# Shaping an antibody against Psb28

A tryptophan stands out from a helix of the cyanobacterial photosystem II reaction center protein Psb28, among leucines and charged side chains. This tutorial follows mutations in an antibody Fv facing that surface. All structures and binding effects here come from calculation rather than experiment.

Target sequence: MTARIQLAIGIDEEASDVKITRSKDGDTSVAVFFFESPNCMTGPNAATNEILGMYMIDEEGEIITRNVNAKFINGKSAGIEAIHKINGQYEWERFLRFMNRYAEANGMSLNKA

Starting design: VH: QVQLVQSGAEVKKPGASVKVSCKASGYSFTYDTISWVRQAPGQGLEWMGVIDILDFTNYAQKLQGRVTMTTDTSTSTAYMELRSLRSDDTAVYYCARAETLSKEVWGQGTTVTVSS VL: DIQMTQSPSSLSASVGDRVTITCRASEDVYKYVSWYQQKPGKAPKLLIYAADKLGTGVPSRFSGSGSGTDFTLTISSLQPEDFATYYCQQQNKGYTFGQGTKLEIK

The two are predicted to dock like this:
């Protein structure tokens, strides 16, 4: 199964930017995904799609965050921001396995801070 | 089929350093985290630390300041360097990674002997 | 670092017995505990992950339970190949192991 991200059920998305911050002790991390022109908002069904969260889907299952917000610049929609909080080493490594698969599937490189 | 192949056995004197390598084979750059674990003769497993593909590290408190973990993605190789060796660092050193939550791959182990 | 206290340190049992091994974490580790089997001269083998989920290819006679600080590994009907040393490991903050339980033939 190819690693993918969906904001609306069944509609694959390509993240425009992903920023990852990890605490010094490694106990917590935050990943912030930005989607400048999400497919679910620009495709043929844009008016009927409902954004329920961000679903990170791969062969190990789903990672879900409901912290998904419209982003505005100068009062105009600039895209969707999704925030995924990661607690502990187990969740971090599961998230990294997903991110590596997603980056490979989309021809992206994971950048080291 | 992912395999982790470790460097060969080492004999060191107290105060020296050792650098153990762990090479991934049977796949392209799909590993995300390498964990290092050691086991002294007749003793239990002791976690040493982890390093991920973003070079974030988390070391066991006991080893903080003496251990450095690195990776070389161009060769799919992880390294663990332990400095200021003492006789109680004599152990078999393992590298490990998870393929999935349910499946892990372990290296064959590297024996490091520290004696005067 | 989180301490994992494993009990008992050794155990003698017969083929067919039901065996339980316990592990206590020094702080909340949620369900992020794995159980490993190790035979002499071999690397450890994953049995249980996320407290209660079977690793790949692990026989169903192995089961795990617990959350928070108290965890249990159970072997429902001991087989000759199950005589080994067993370790719990927390995976919330680092990967600390319990001290091990040696399971021997009675």
């Amino acid at each position: 199964m190819t690693a993918r991200i969906q904001l609306a059920i069944g509609i694959d998305e390509e993240a425009s930017d992903v920023k990852i911050t990890r605490s010094k002790d490694g106990d917590t991390s935050v990943a912030v995904f930005f989607f400048e022109s999400p497919n679910c908002m620009t495709g043929p069904n844009a008016a009927t799609n409902e954004i329920l969260g961000m679903y990170m889907i791969d062969e190990e299952g789903e990672i879900i965050t409901r912290n998904v917000n419209a982003k505005f610049i100068n009062g105009k929609s600039a895209g969707i921001e999704a925030i995924h909080k990661i607690n502990g080493q187990y969740e971090w490594e599961r998230f990294l396995r997903f991110m590596n698969r997603y980056a490979e599937a989309n021809g992206m490189s994971l950048n080291k801070a | 089929q992912v395999q982790l192949v470790q460097s060969g056995a080492e004999v060191k004197k107290p105060g020296a350093s050792v650098k153990v390598s762990c090479k991934a084979s049977g796949y392209s750059f799909t590993y995300d985290t390498i964990s290092w674990v050691r086991q002294a003769p007749g003793q239990g497993l002791e976690w040493m630390g982890v390093i991920d593909i973003l070079d974030f590290t988390n070391y066991a408190q006991k080893l903080q300041g003496r251990v450095t973990m690195t990776t070389d993605t161009s060769t799919s190789t992880a390294y663990m360097e332990l400095r200021s060796l003492r006789s109680d660092d004599t152990a078999v050193y393992y590298c490990a990674r998870a393929e999935t939550l349910s499946k892990e791959v372990w290296g064959q182990g590297t024996t490091v002997t520290v004696s005067s | 670092d989180i301490q994992m206290t494993q009990s008992p340190s050794s155990l003698s049992a017969s083929v067919g017995d039901r065996v339980t091994i316990t592990c206590r974490a020094s702080e909340d580790v949620y369900k992020y505990v794995s159980w490993y089997q190790q035979k002499p001269g071999k690397a450890p083998k994953l049995l249980i992950y996320a407290a209660d989920k079977l690793g790949t290819g692990v026989p169903s006679r192995f089961s795990g339970s617990g959350s928070g600080t108290d965890f249990t590994l159970t072997i429902s009907s001991l087989q000759p190949e199950d005589f080994a040393t067993y370790y719990c490991q927390q995976q919330n903050k680092g990967y600390t192991f319990g001290q091990g339980t040696k399971l021997e033939i009675k």

Antibody residues are marked HC (heavy chain) or LC (light chain), and unmarked numbered residues belong to Psb28. Numbering is sequential along each chain.

## Round 1

What happens with isoleucine in place of HC Thr33 and histidine in place of HC Leu101? The pair outperforms the start in silico and is carried forward. Isoleucine keeps threonine's contact with Glu93 and also reaches the nonpolar Leu96. Histidine gives up leucine's contact with Arg94 but hydrogen-bonds to Arg97. Either mutation could supply the gain.

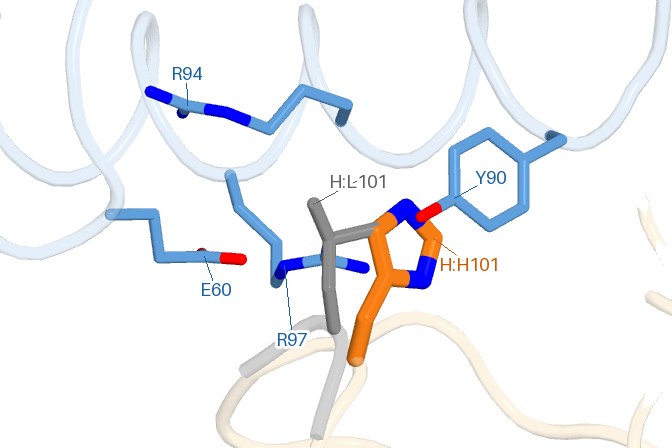
Histidine in place of HC Leu101 near Glu60, Tyr90, Arg94 and Arg97, with the old side chain gray, the new orange and the target blue. In every panel, a dashed line is a polar contact in that particular model; only those that persist from model to model count as bonds in the text.

## Round 2

How does tryptophan fare in place of HC Glu99? It is predicted to bind worse than the best design so far. Both residues hydrogen-bond to Arg101 through their backbone, so the contacts leave the decline unexplained.

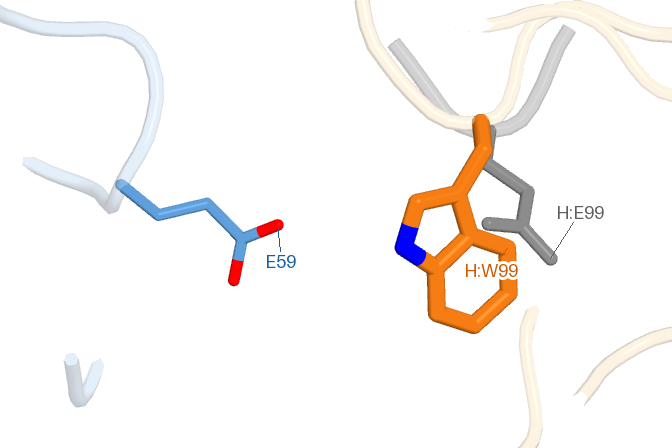
Tryptophan in place of HC Glu99, near Glu59.

## Round 3

What about glutamine in place of HC Leu54 and histidine in place of HC Asp55? Together they underperform in silico. Leucine lies against Ile20, Trp92, Leu96, Leu110 and Asn111, whereas glutamine only grazes Lys112. Histidine loses aspartate's faint touch on Lys112. Uncovering the largely nonpolar patch is the likely cost.

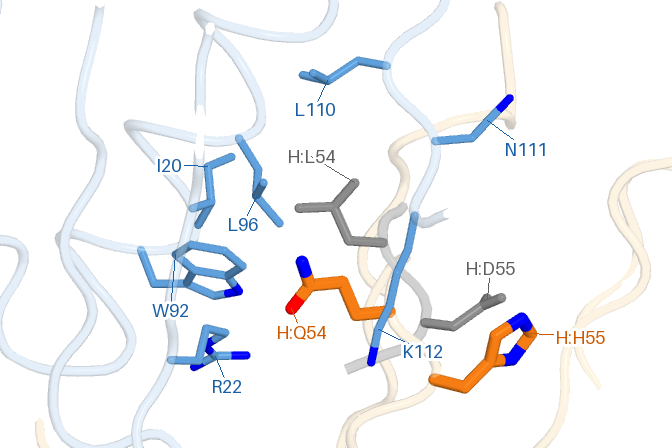
Glutamine and histidine in place of HC Leu54 and HC Asp55, near Trp92, Leu110 and Lys112.

## Round 4

What comes of threonine in place of HC Ile33, leucine in place of HC Ile53 and leucine in place of HC His101? Predicted binding is far worse. Both HC Thr33 and HC Leu53 miss Leu96, and HC Leu101 lacks the hydrogen bonds to Glu60 and Arg97. Undoing round 1 probably accounts for part of the drop.

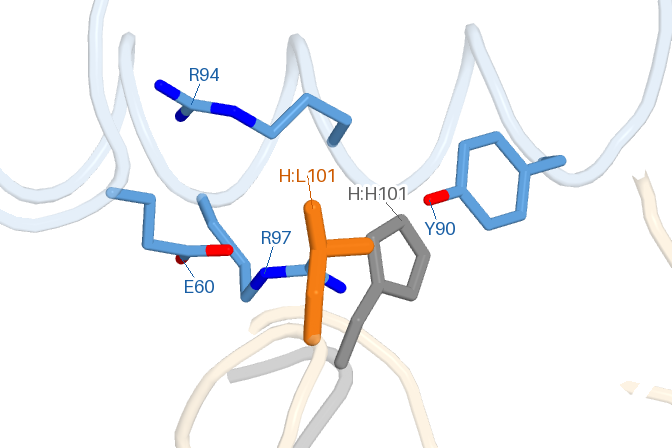
Leucine in place of HC His101, near Glu60, Tyr90 and Arg97.

## Round 5

How do leucine in place of HC Ile53, proline in place of HC His101 and asparagine in place of LC Gln91 compare? They come out about level in silico and are not kept. Leucine retains Leu96 but leaves Asn100 and Leu110, proline loses histidine's hydrogen bonds, and asparagine keeps only the backbone bond with Tyr90. A new salt bridge from LC Lys93 to Asp27 may compensate.

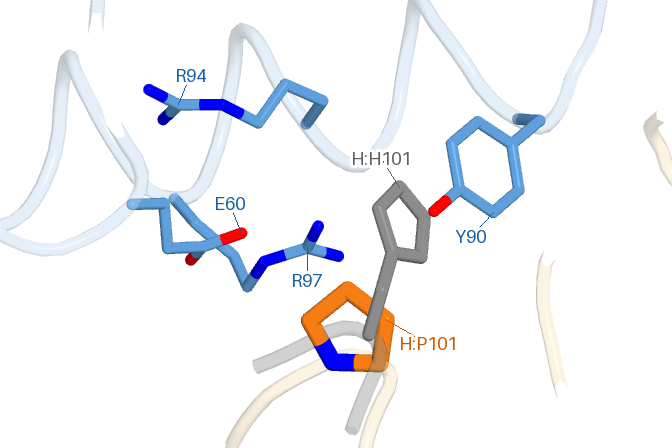
Proline in place of HC His101, near Glu60, Tyr90 and Arg97.

## Round 6

What follows from arginine in place of HC Ile53 and serine in place of HC Asp55? This variant is predicted to bind worse. Arginine hydrogen-bonds to Asn100 and the Leu110 backbone but leaves Leu96. Serine finds no steady partner, and HC His101 loses its backbone bond to Glu60. The new polar bonds apparently do not repay these losses.

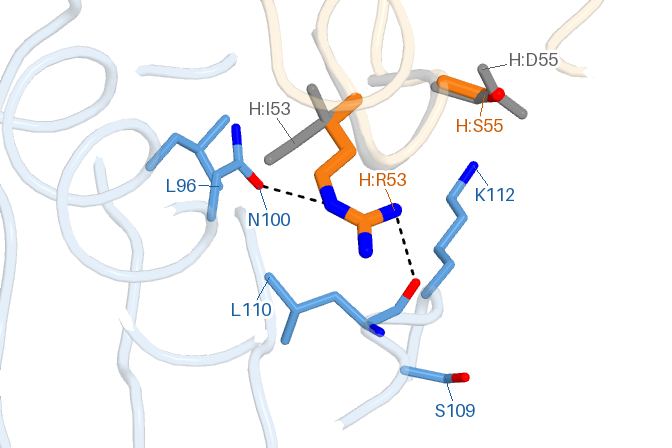
Arginine and serine in place of HC Ile53 and HC Asp55, near Leu96, Asn100 and Leu110.

## Round 7

And asparagine in place of HC Ile33, with tyrosine in place of HC His101? The combination underperforms in silico. Polar asparagine touches Glu93 but misses Leu96, while tyrosine trades Arg97 for Arg94. Losing nonpolar contact with Leu96 may matter, though neither mutation is tested alone.

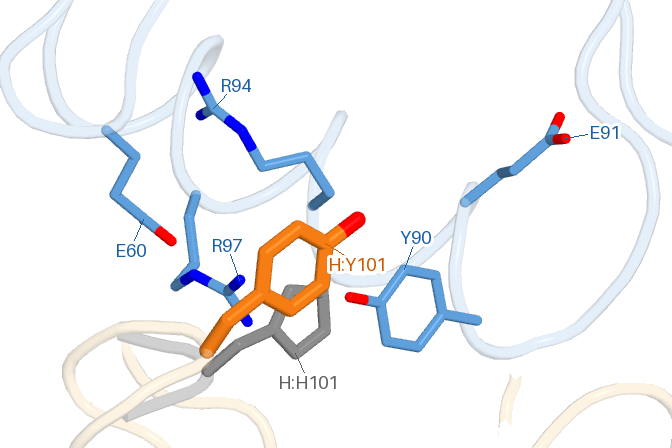
Tyrosine in place of HC His101, near Tyr90, Arg94 and Arg97.

## Round 8

What do tyrosine in place of HC Asp52 and isoleucine in place of HC Asn58 bring? They bring worse predicted binding. Tyrosine hydrogen-bonds to Glu93 instead of Trp92, and isoleucine cannot keep asparagine's bond to Gln89. Nearby, HC Ile53 leaves Asn100 and Leu110, suggesting that the bulky ring disturbs the loop.

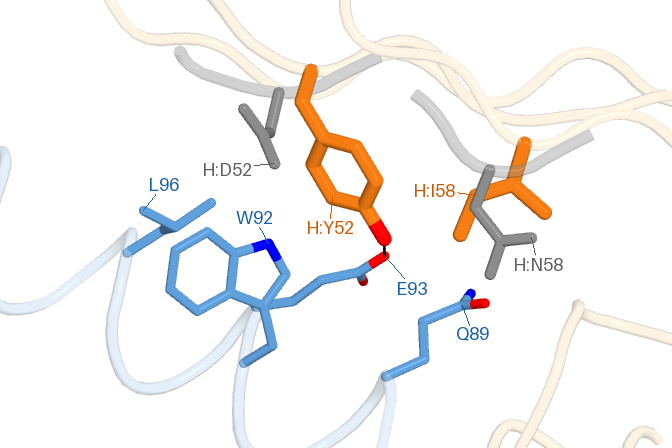
Tyrosine and isoleucine in place of HC Asp52 and HC Asn58, near Gln89, Trp92 and Glu93.

## Round 9

How does the design respond to glutamate in place of HC Asn58, proline in place of LC Ala50 and isoleucine in place of LC Tyr95? It underperforms the best design so far in silico. Glutamate swaps the Gln89 hydrogen bond for a salt bridge with Arg22, and proline settles against Tyr90. Isoleucine has no polar group to replace tyrosine's bond to Glu93, a plausible part of the cost.

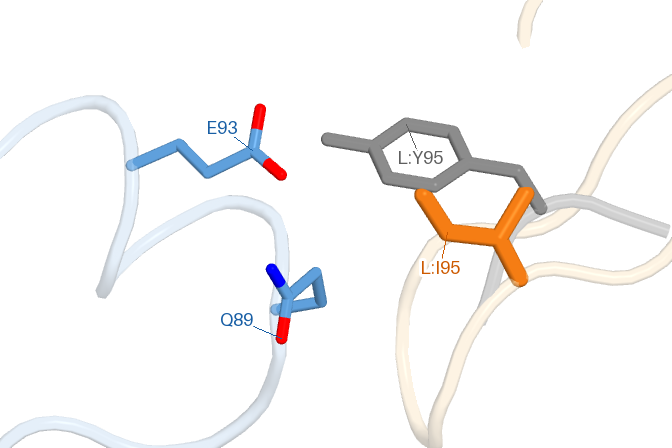
Isoleucine in place of LC Tyr95, near Gln89 and Glu93.

## Round 10

What does phenylalanine do in place of HC Ile53? It is predicted to bind better and joins the round 1 mutations. Like isoleucine, it meets Leu96, Asn100 and Leu110, but its broad ring may cover them more fully. HC Tyr31 also comes to rest against Asn100, while HC Asp52 sits less closely against Trp92.

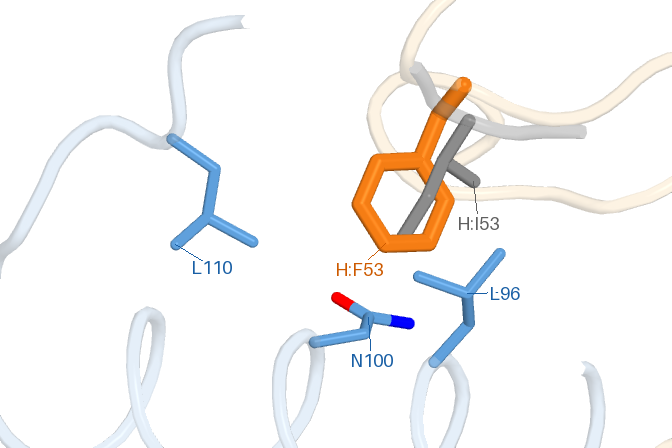
Phenylalanine in place of HC Ile53, near Leu96, Asn100 and Leu110.

## Round 11

What of glutamine in place of HC Asp52, phenylalanine in place of HC Leu54 and methionine in place of LC Gln91? The trio underperforms by a wide margin in silico. Glutamine adds a bond to Gln89 but leaves Leu96, and methionine keeps only the backbone bond with Tyr90. Phenylalanine meets Asn111 and Lys112 instead of Trp92, which HC Phe56 also leaves. Exposing the target's aromatic rings is probably costly.

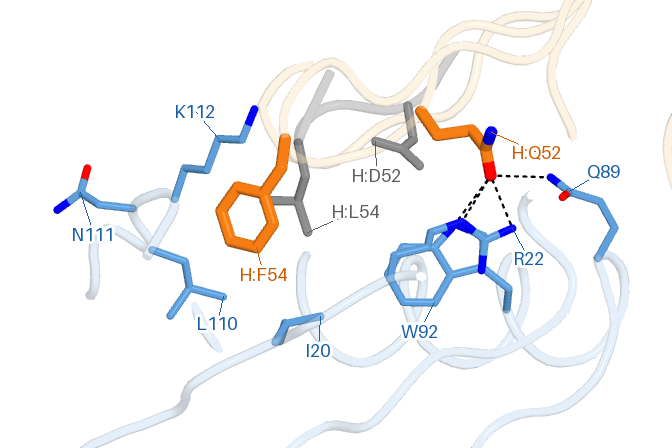
Phenylalanine and glutamine in place of HC Leu54 and HC Asp52, near Gln89, Trp92 and Lys112.

## Round 12

Where do glycine in place of LC Tyr32 and asparagine in place of LC Tyr95 lead? The result is predicted to bind far worse. The tyrosines lie against Tyr90 and Gln89 and hydrogen-bond to Glu91 and Glu93. Neither replacement makes lasting contact, presumably for lack of reach, and HC His101 also loses Arg94 and Arg97.

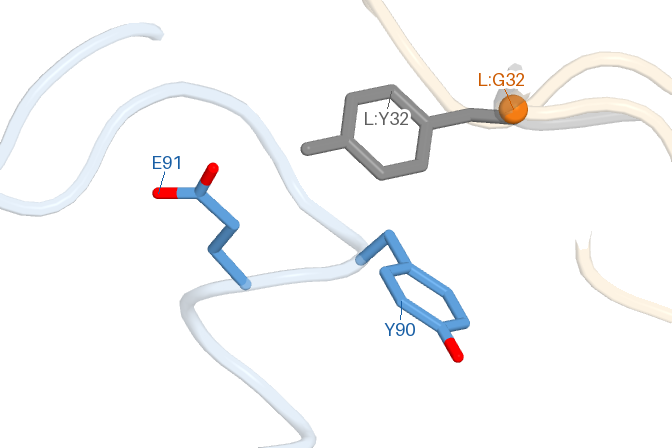
Glycine in place of LC Tyr32, near Tyr90 and Glu91.

## Round 13

How about valine in place of HC Ile33, arginine in place of HC Phe53 and arginine in place of LC Tyr32? In silico, they underperform heavily. Valine misses Leu96, HC Arg53 keeps only Asn100, and the third HC binding loop loses bonds to Glu60 and Arg101. LC Arg32 retains Tyr90 and forms a salt bridge with Glu91, so the HC losses seem the likelier cause.

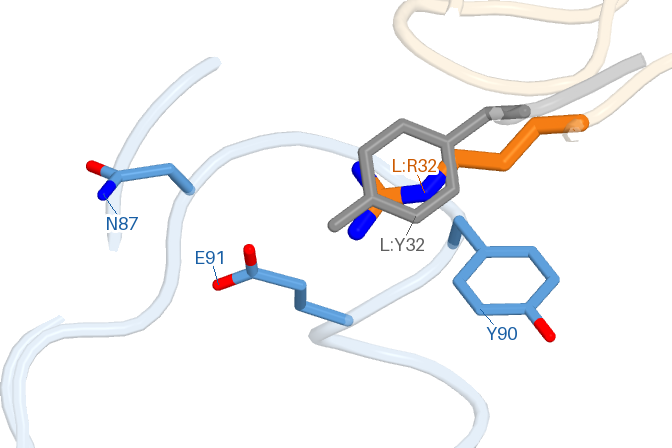
Arginine in place of LC Tyr32, near Asn87, Tyr90 and Glu91.

## Round 14

What happens with leucine in place of HC Glu99, tyrosine in place of LC Asn92 and lysine in place of LC Tyr95? This set outperforms the best design so far in silico, and all three are carried forward. Tyrosine keeps the backbone pairing with Gln89 and extends over Asn87 and Gly88. Positively charged lysine turns the Glu93 hydrogen bond into a salt bridge, while leucine preserves the backbone bond to Arg101. HC His101 shifts its contacts toward Glu60. No single mutation can take the credit.

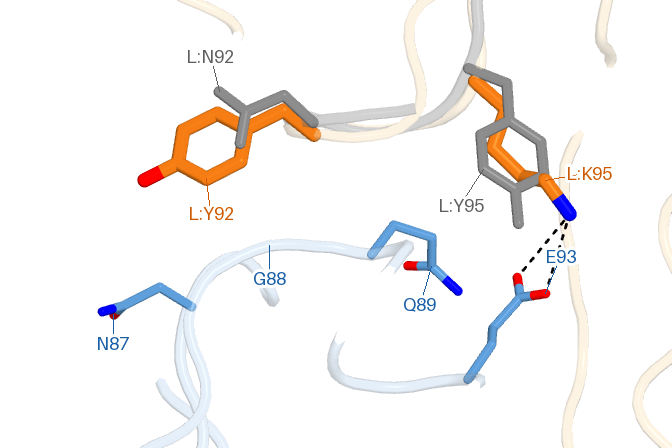
Tyrosine and lysine in place of LC Asn92 and LC Tyr95, near Asn87, Gly88, Gln89 and Glu93.

## Round 15

How do glycine in place of HC Asp55 and alanine in place of HC His101 fare? Predicted binding is about the same, and neither is adopted. Glycine brushes Lys112 as aspartate does. Alanine loses histidine's side-chain contacts with Glu60 but keeps the backbone bond, and HC Leu54 gains Leu96. The histidine ring seems dispensable here.

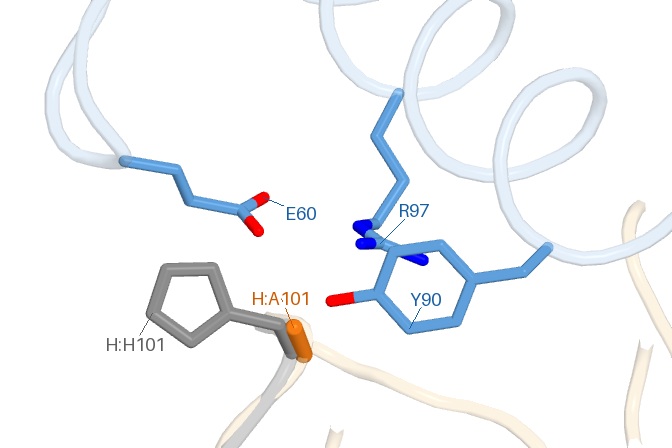
Alanine in place of HC His101, near Glu60, Tyr90 and Arg97.

## Round 16

What comes of asparagine in place of HC Tyr31, valine in place of HC Ile33 and proline in place of LC Ala50? They roughly match the best design so far in silico, and that design stays. Asparagine preserves the Asn100 contacts, and proline sits closer to Tyr90. This time valine reaches both Glu93 and Leu96, which may be why it is tolerated.

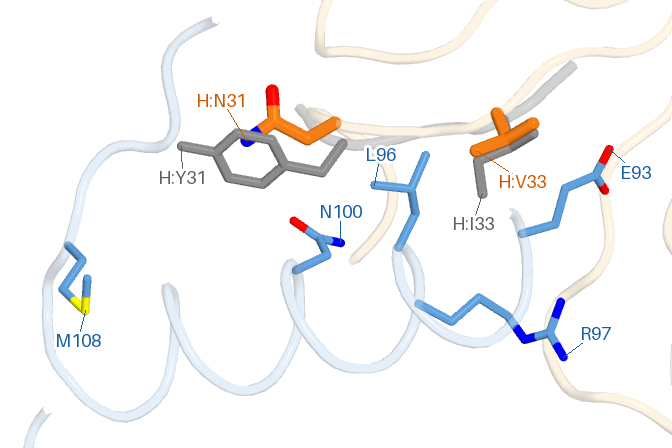
Asparagine and valine in place of HC Tyr31 and HC Ile33, near Glu93, Leu96 and Asn100.

## Round 17

And valine in place of HC Ala98, with glutamine in place of the framework residue LC Tyr49? Predicted binding hardly moves, so neither is kept. Glancing contacts with Arg97 and Tyr90, respectively, become fuller ones, without evident benefit.

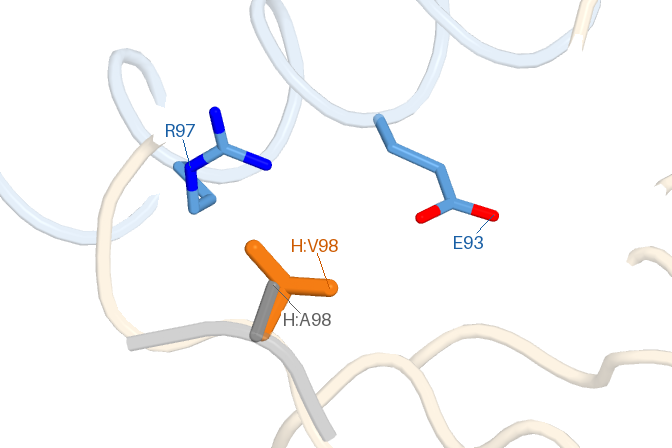
Valine in place of HC Ala98, near Glu93 and Arg97.

## Round 18

How does arginine compare in place of LC Lys95? The two perform about equally in silico, and lysine stays. Arginine loses contact with Gln89 but keeps the Glu93 salt bridge, suggesting that either positive side chain serves.

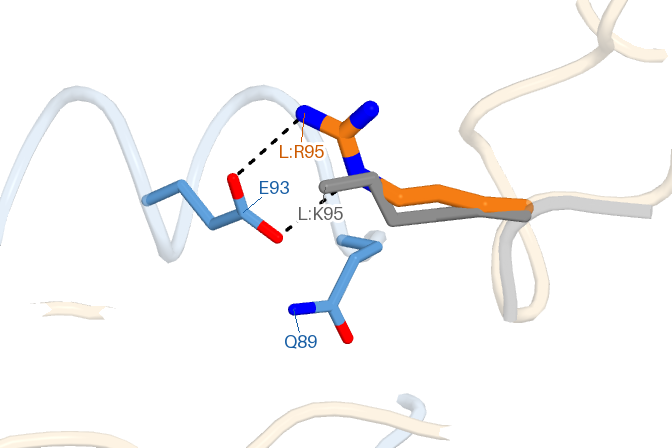
Arginine in place of LC Lys95, near Gln89 and Glu93.

## What Psb28 wants from a binder

The best design overall comes from round 14. It carries HC Ile33, HC Phe53, HC Leu99, HC His101, LC Tyr92 and LC Lys95, and is predicted to bind far better than the start, with a confidently modelled interface.

Final design: VH: QVQLVQSGAEVKKPGASVKVSCKASGYSFTYDIISWVRQAPGQGLEWMGVIDFLDFTNYAQKLQGRVTMTTDTSTSTAYMELRSLRSDDTAVYYCARALTHSKEVWGQGTTVTVSS VL: DIQMTQSPSSLSASVGDRVTITCRASEDVYKYVSWYQQKPGKAPKLLIYAADKLGTGVPSRFSGSGSGTDFTLTISSLQPEDFATYYCQQQYKGKTFGQGTKLEIK

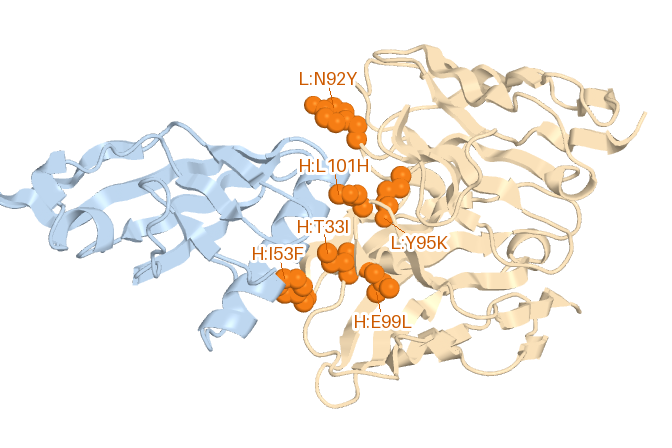
The whole final complex, with Psb28 pale blue, the antibody pale orange and side chains that differ from the start as orange spheres.

The predictions favor nonpolar cover over Trp92, Leu96 and Leu110: isoleucine or valine at HC 33, leucine at HC 54 and phenylalanine at HC 53, the only gain traced to a single mutation. Alongside, they favor keeping the short polar HC Asp52 and HC Asn58, which hydrogen-bond to Trp92 and Gln89.

On the LC side, they favor tyrosine at LC 32 against Tyr90 and Glu91, tyrosine at LC 92 over Asn87 and Gly88, and lysine or arginine at LC 95 opposite Glu93, although most of this evidence comes from combined mutations. HC 31, HC 55 and HC 101 appear to tolerate smaller side chains.

The changes to avoid, by these predictions, are tryptophan at HC 99 and combinations that put polar or charged side chains over the nonpolar patch, enlarge HC 52, or shorten LC 32 and LC 95 until they no longer reach the target.